Designing a minibinder against peptide deformylase

The target is peptide deformylase: MMIRPIVKYPDPVLQQPAEPVTEFNEELRALVDDMFESMYEAKGIGLAAPQIGISKRLTVIDLSFKENPDEKIVLINPEIIHREGRQYEEEGCLSLPDIREKVVRAEKVTVRAQNLDGEWFEMDGEELLSRAFQHEIDHLDGVLFIFRISALKRDLVLRRIRKMQRAGEW

The starting binder, 67 residues long, is: MNPFDHLSRRQKRELADEALAINRALQALYERYREIMGGGRDPRIDEFFKEQIKFYRDLYLTISPRR

The predicted pose of the binder on its target:
């Protein structure tokens, strides 16, 4: 089990569609274990494989933060098959440290995904879980949450990031 | 409406990190308590631990969850 470094914007892997997972083997299971531990170490509730530099359609979520193993979620090759309602709340991202903006998301979603055995399943999410599903699946499509806010706010955020990069503080 | 929306990013990080630290400490204490007490545990105390752990996790999620 290994802690993987979190890659930061503008690493190209974060802005590319990730590749489908086609092999459901021991290496995949070890990667999932690494992703959970890397997520917990970074104090996150979700992590997508591109955020550790791996271009695979794989993400993990745990809103219980290790408290309840039954709340650990692994989504492989996920897609949203239903959206309902809307919510408008702040998001943050491990790949965009200290950036927070309010983002519109569906209030409820249904996700279709594969488990570690390659079997398809469906799962509903509401509120924070719905937001997490949409955020993590966006990562697999190469979409960061700052591309879902207004163009004005995005420009301000990107200028702030570039300033921090020039100062060696990113 | 989120009651923490008026806080700065630094203030949110500080509160969220402390809430998560308390949550982790409570989980460790509960694990040790279960090891010591084994089958002789009072279910009311188990429930109290679970409620406290949940409270501080929910506080962290309300202040500044990261994805």
């Amino acid at each position: 089990m290994m802690i993987r470094p979190i890659v930061k914007y503008p690493d190209p892997v974060l802005q590319q569609p990730a590749e489908p997972v086609t092999e459901f083997n021991e290496e995949l299971r070890a990667l999932v274990d690494d992703m959970f531990e890397s997520m917990y170490e970074a104090k996150g509730i979700g992590l997508a494989a591109p955020q550790i530099g791996i271009s695979k359609r794989l993400t993990v979520i745990d809103l219980s933060f290790k408290e309840n193993p039954d709340e650990k979620i692994v989504l492989i090759n996920p897609e949203i098959i239903h959206r309902e309602g809307r919510q408008y709340e702040e998001e943050g991202c491990l790949s965009l440290p200290d950036i927070r903006e309010k983002v519109v998301r569906a209030e409820k979603v249904t996700v279709r995904a594969q488990n570690l055995d390659g079997e398809w399943f469906e799962m509903d999410g509401e509120e924070l879980l719905s937001r997490a599903f949409q955020h993590e699946i966006d990562h697999l499509d190469g979409v960061l949450f700052i591309f879902r806010i207004s163009a004005l706010k995005r420009d301000l955020v990107l200028r702030r990031i570039r300033k921090m990069q020039r100062a060696g503080e990113w | 409406m989120n009651p923490f929306d008026h806080l700065s990013r630094r203030q949110k990080r500080e509160l969220a990190d402390e809430a998560l630290a308390i949550n982790r400490a409570l989980q460790a204490l509960y694990e040790r308590y279960r090891e010591i007490m084994g089958g002789g545990r009072d279910p009311r105390i188990d429930e109290f631990f679970k409620e406290q752990i949940k409270f501080y996790r929910d506080l962290y999620l309300t202040i500044s969850p990261r994805r």

The site is made mostly of target loops, including Lys43 to Ile45, Leu63 to Glu67, Gly92 to Leu94 and Asp98 to Arg100, along with the helical residues Leu128, His135 and Glu136. Every structure and outcome here comes from computation rather than measurement. Each design is built on the best so far, called the incumbent, and compared with it.

What does R66F do to binding? The starting binder has no reliable placement on the target, so its Arg66, in the C-terminal tail, has no assignable contacts. Predicted binding is essentially unchanged. The Phe66 design cannot be placed reliably either, and the start remains the incumbent.

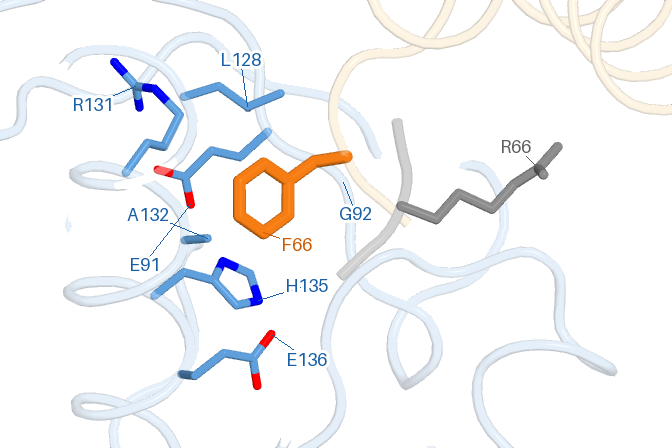
R66F near target Glu91, Leu128 and His135, with the old side chain gray, the new one orange and target residues blue. These views use one predicted model apiece and draw its polar contacts as dashes; the text counts only contacts that most of the models share.

Would I53Y be worth keeping? Binder Ile53 lies in the second helix, again without known partners. No, predicted binding declines. The placement stays uncertain, so contacts cannot explain the drop.

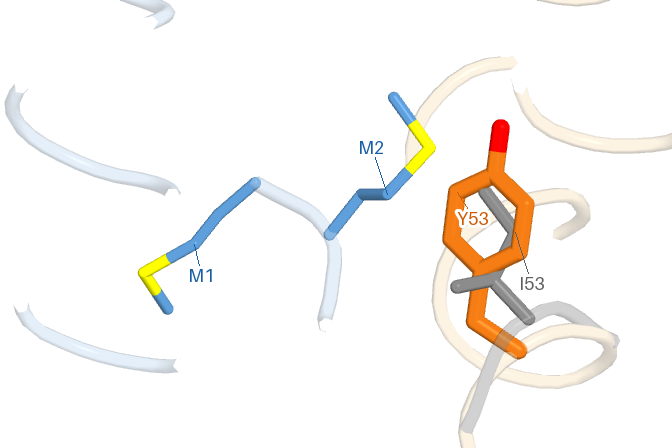
I53Y with target Met1 and Met2, the old binder laid onto the new pose.

With R67S, does the binder hold the target any differently? Arg67 is its last residue and has no dependable contacts. Yes, it is predicted to hold on better, and this design becomes the incumbent. The binder now settles into a defined position, with Ser67 against target Gly46 and His135, hydrogen bonding to Glu136 and, through its backbone, to Gln51 and Gly92. Arginine is probably too long for this polar recess.

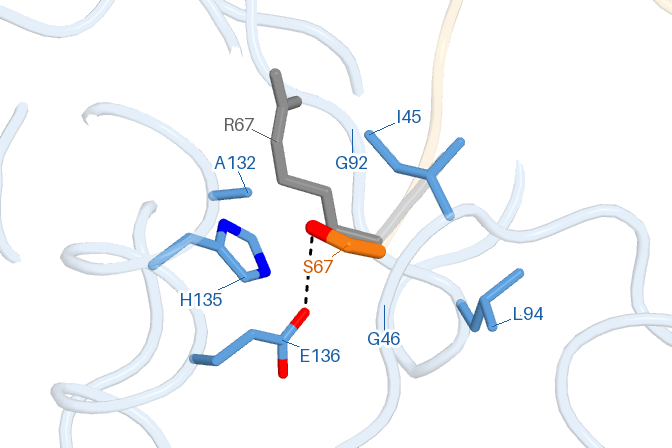
R67S among target Gly46, Gly92, His135 and Glu136.

How would R66F change engagement on this new background? Binder Arg66 now rests against target Leu94 and shares a backbone hydrogen bond with Ile45. Modelled engagement weakens greatly, and the binder loses its defined position. A change that seems harmless in an unplaced binder can prove costly once there is an interface to disturb.

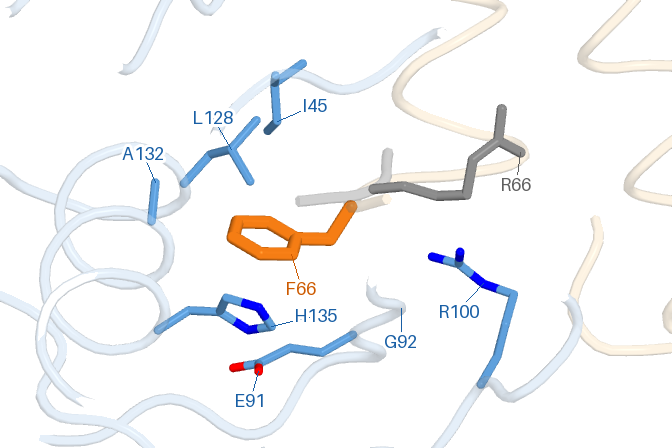
R66F with target Ile45, Gly92 and Arg100.

What is the expected affinity change for K50R? Lys50, in the binder's second helix, only grazes target Glu67. None to speak of is predicted, and the incumbent stays. Arg50 makes the same faint contact, as seems reasonable for an exchange of positive residues at the rim.

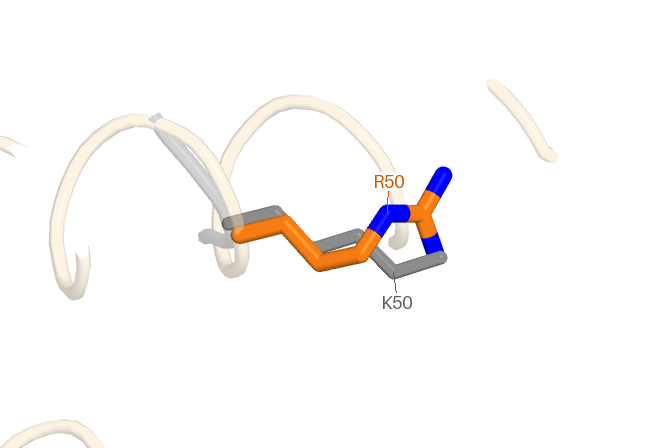
K50R, with no target residue near enough to draw.

What does Y60F do to binding? Binder Tyr60, in the second helix, lies against target Ile45 and hydrogen bonds to the backbone of Lys43. The change enhances predicted binding and is kept. Phe60 only brushes those residues, but elsewhere binder Asp5 gains a salt bridge to target Lys102, while binder Pro65 and Arg66 meet target Leu128 and Gly92, respectively. Removing the hydroxyl may let the whole binder seat better.

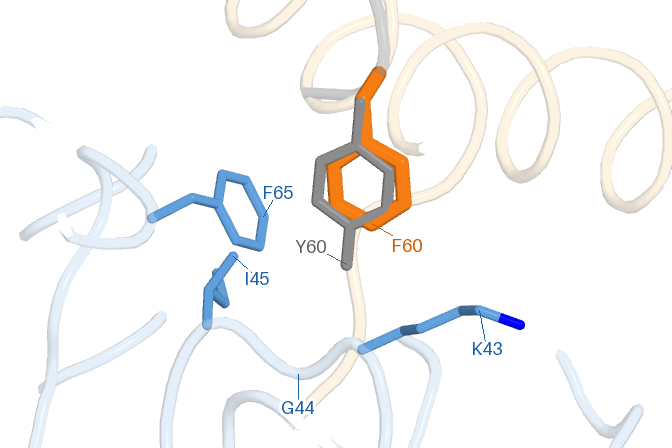
Y60F beside target Lys43, Ile45 and Phe65.

Would R24L be worth adopting? Arg24, in the binder's first helix, hydrogen bonds to the backbone of target Tyr40. Yes, predicted binding improves, and the change carries forward. Leu24 leans on target Phe65, and covering that aromatic ring is probably worth more than a hydrogen bond from a long, flexible side chain.

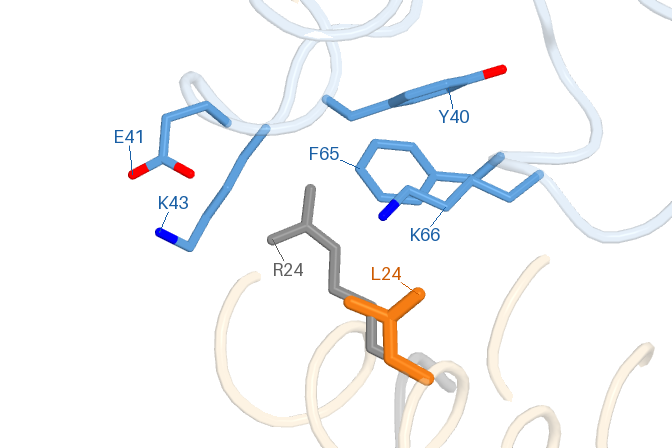
R24L near target Tyr40 and Phe65.

If we swap in F60L, does the binder's hold change? Its Phe60 lightly contacts target Lys43, Ile45 and Phe65. Yes, it is predicted to lose much of its hold, and no trustworthy placement remains. The ring may fill space that the shorter, branched leucine cannot, so light contact need not mean a dispensable residue.

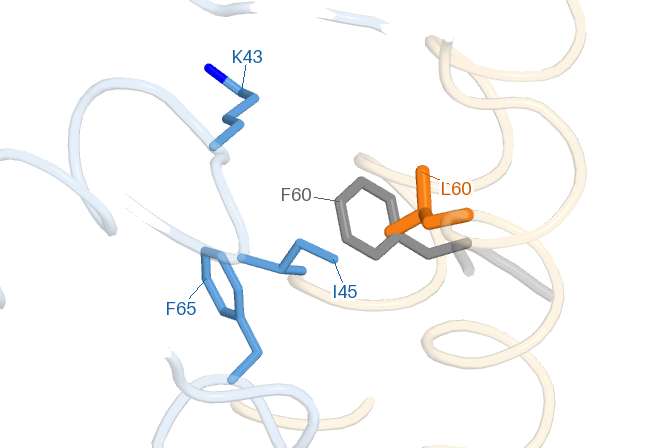
F60L laid onto the earlier design's pose, with target Lys43, Ile45 and Phe65.

How would P65S alter engagement? Pro65, in the binder's tail, sits against target Leu128, and its backbone hydrogen bonds to Arg100. Computed engagement weakens sharply. Ser65 keeps that bond but loses Leu128, and new contact between binder Ser67 and target His135 does not compensate. Proline plausibly supplies both a nonpolar surface and a stiffer tail.

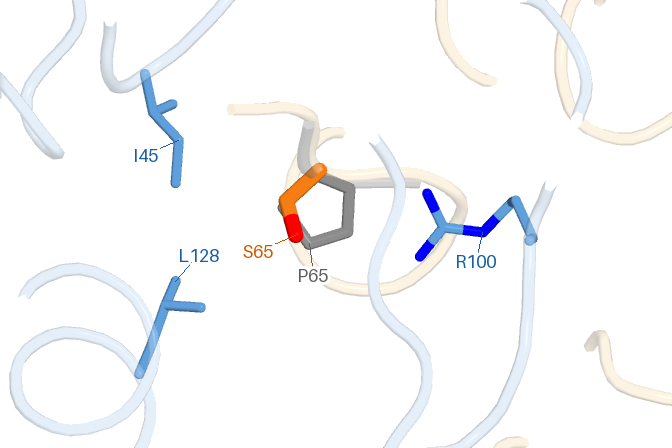
P65S with target Ile45, Arg100 and Leu128.

What affinity change should we expect from R66W? Binder Arg66 touches target Gly92 and Leu94 and pairs backbones with Ile45. A large decrease is predicted. Trp66 keeps the pairing and contacts target Cys93, Leu94 and Arg100, but binder Pro65 loses its bond to Arg100 and binder Ser67 leaves target Gly46. The bulky ring seems to dislodge its neighbors.

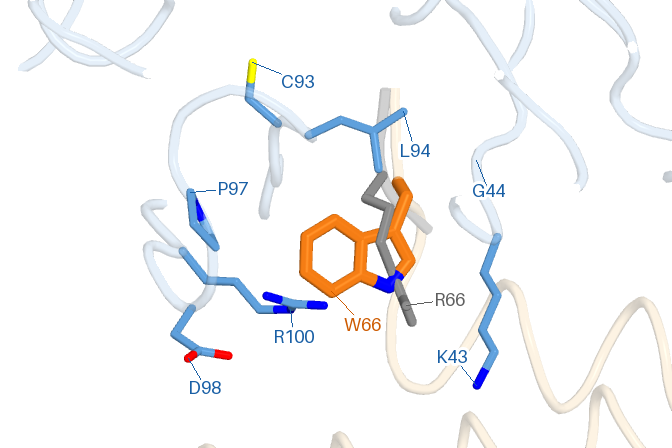
R66W among target Cys93, Leu94 and Arg100.

What does Q27R+P65A do to binding? Binder Gln27, in the first helix, lies against target Glu67 and hydrogen bonds to the backbones of Phe65 and Glu67, while binder Pro65 engages target Arg100 and Leu128. The pair severely impairs predicted binding. Arg27 shifts a backbone bond from target Glu67 to Lys66, and Ala65 keeps proline's partners. Elsewhere, binder Ser64 loses its bond to target Arg100, which now lies near the like charge of binder Lys12. Repulsion or a looser tail could contribute, but neither change can be blamed alone.

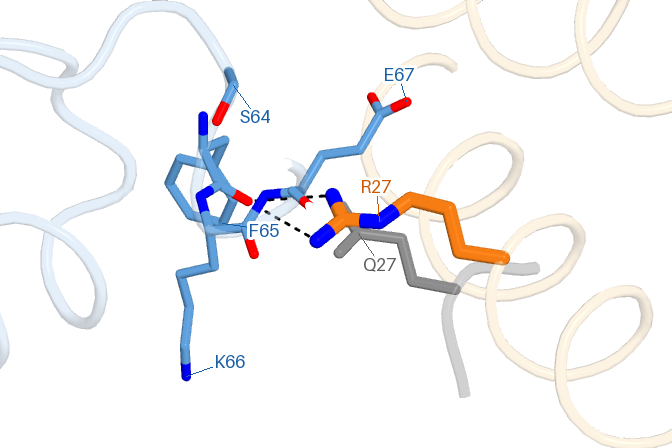
Q27R beside target Phe65, Lys66 and Glu67.

Would R66M be worth keeping? Binder Arg66 still contacts target Ile45, Gly92 and Leu94. No, predicted binding declines steeply. Met66 retains only Gly92, and binder Ser67 again leaves target Gly46. A long, flexible side chain without arginine's charged tip is apparently not enough.

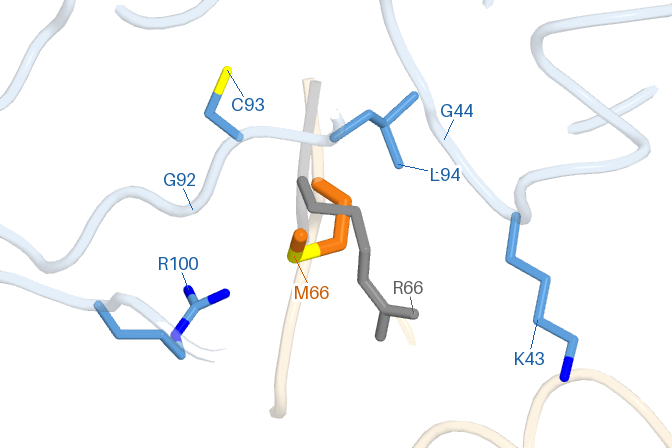
R66M near target Gly92, Cys93 and Leu94.

With R9N+S64Y, does the binder hold on any differently? Its Arg9, in the first helix, presses against the similarly charged target Arg160, and its tail residue Ser64 hydrogen bonds to target Arg100. Yes, the modelled hold is better, and this becomes the incumbent. Both new residues lie against Arg100, with Asn9 hydrogen bonding to the backbone of target Asp98 and Tyr64 to its side chain. Relief of repulsion and added aromatic packing may both help, though their shares cannot be separated.

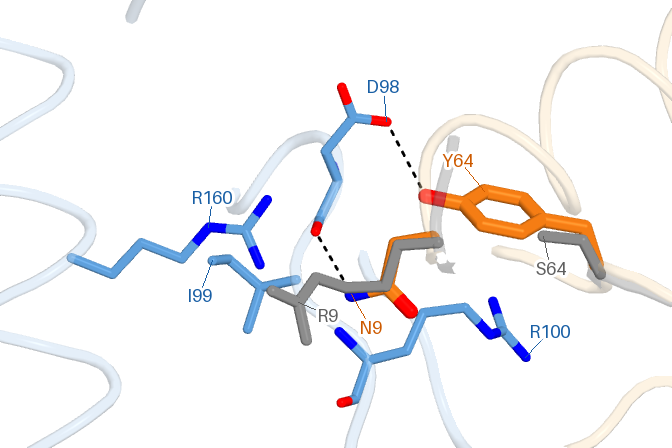
R9N+S64Y with target Asp98, Arg100 and Arg160.

How would S67Q change engagement? Binder Ser67 now touches target Ile45 and Gly46 and hydrogen bonds with Gln51, Gly92, Leu94, His135 and Glu136. Predicted engagement stays about the same, so serine remains. Gln67 keeps the backbone bonds to Gly92 and Leu94 and reaches target Ala132, but gives up Ile45, Gln51 and Glu136. The gains and losses appear to cancel.

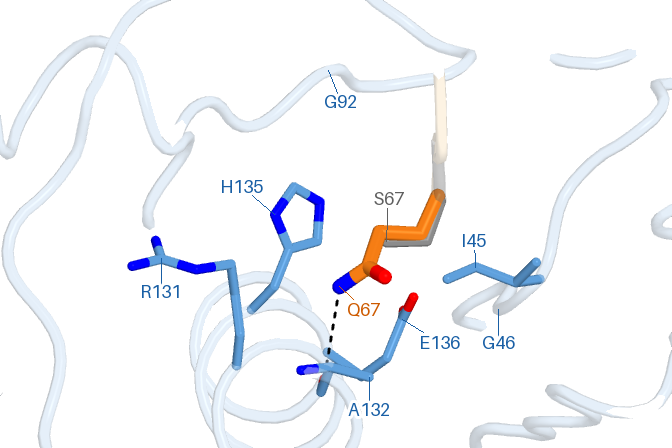
S67Q among target Gly46, Ala132, His135 and Glu136.

What is the expected affinity change for Y64D? Binder Tyr64 rests on target Arg100 and hydrogen bonds to Asp98. The prediction is a large decrease, with no dependable placement. Aspartate removes the ring and may be repelled by Asp98, whatever attraction Arg100 offers.

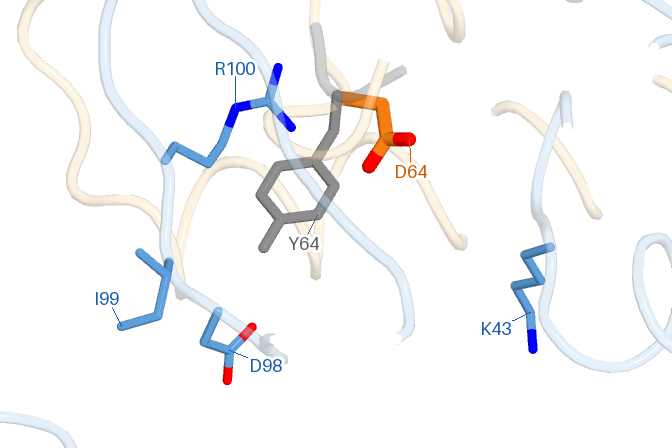
Y64D laid onto the earlier design's pose, with target Asp98 and Arg100.

What does R66S do to binding? Binder Arg66 now lies against target Lys43 and Leu94 and bonds to the backbones of Lys43 and Ile45. The change impairs predicted binding and is dropped. Ser66 keeps the Ile45 bond and adds one to target Arg100, but loses Lys43 and Leu94. Binder Phe60 also leaves target Phe65, and binder Tyr64 loses its bond to Asp98, suggesting that arginine helps position the wider interface.

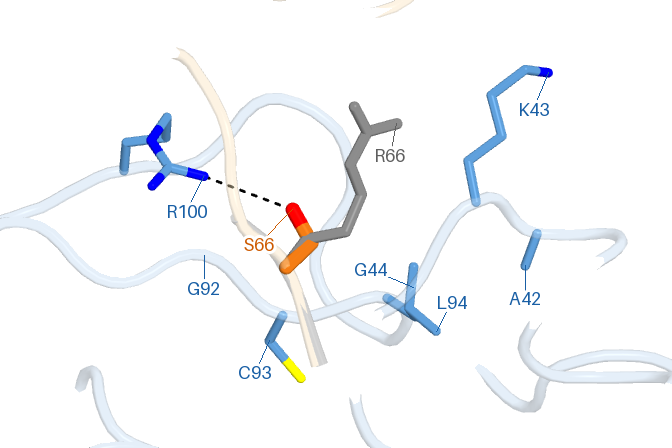
R66S with target Lys43, Leu94 and Arg100.

The best design overall carries R9N+R24L+Y60F+S64Y+R67S. It has a confidently modelled interface and is predicted to bind far better than the start. Its sequence is: MNPFDHLSNRQKRELADEALAINLALQALYERYREIMGGGRDPRIDEFFKEQIKFYRDLFLTIYPRS

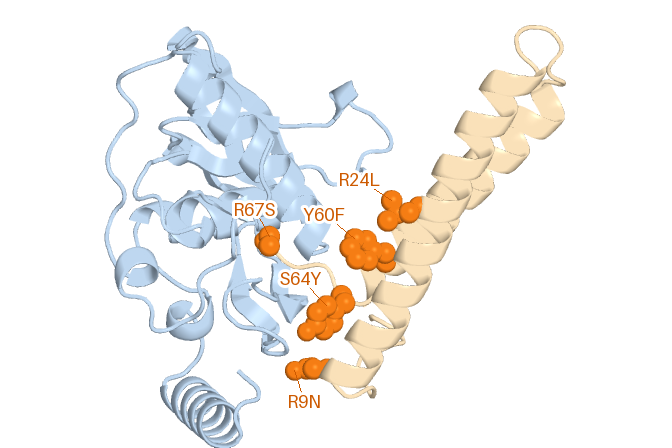
The whole final complex, with the target pale blue, the binder pale orange and side chains that differ from the start as orange spheres.

For this target, the predictions favor a closely fitted C-terminal tail. Binder position 67 suits a neutral polar residue, serine or glutamine, whose backbone pairs with target Gly92 and Leu94. Position 66 prefers arginine to phenylalanine, tryptophan, methionine or serine. Position 65 favors proline against target Leu128, and position 64 does well with tyrosine at target Asp98 and Arg100, accompanied by binder Asn9.

On the binder's helices, the predictions favor nonpolar side chains facing target Phe65 and Ile45: leucine at 24 against the former, and phenylalanine, rather than tyrosine or leucine, at 60 against both. Position 50 accepts lysine or arginine. The models argue against arginine at 67, aspartate at 64, serine at 65 and, more tentatively, positive charges close to the target's arginines.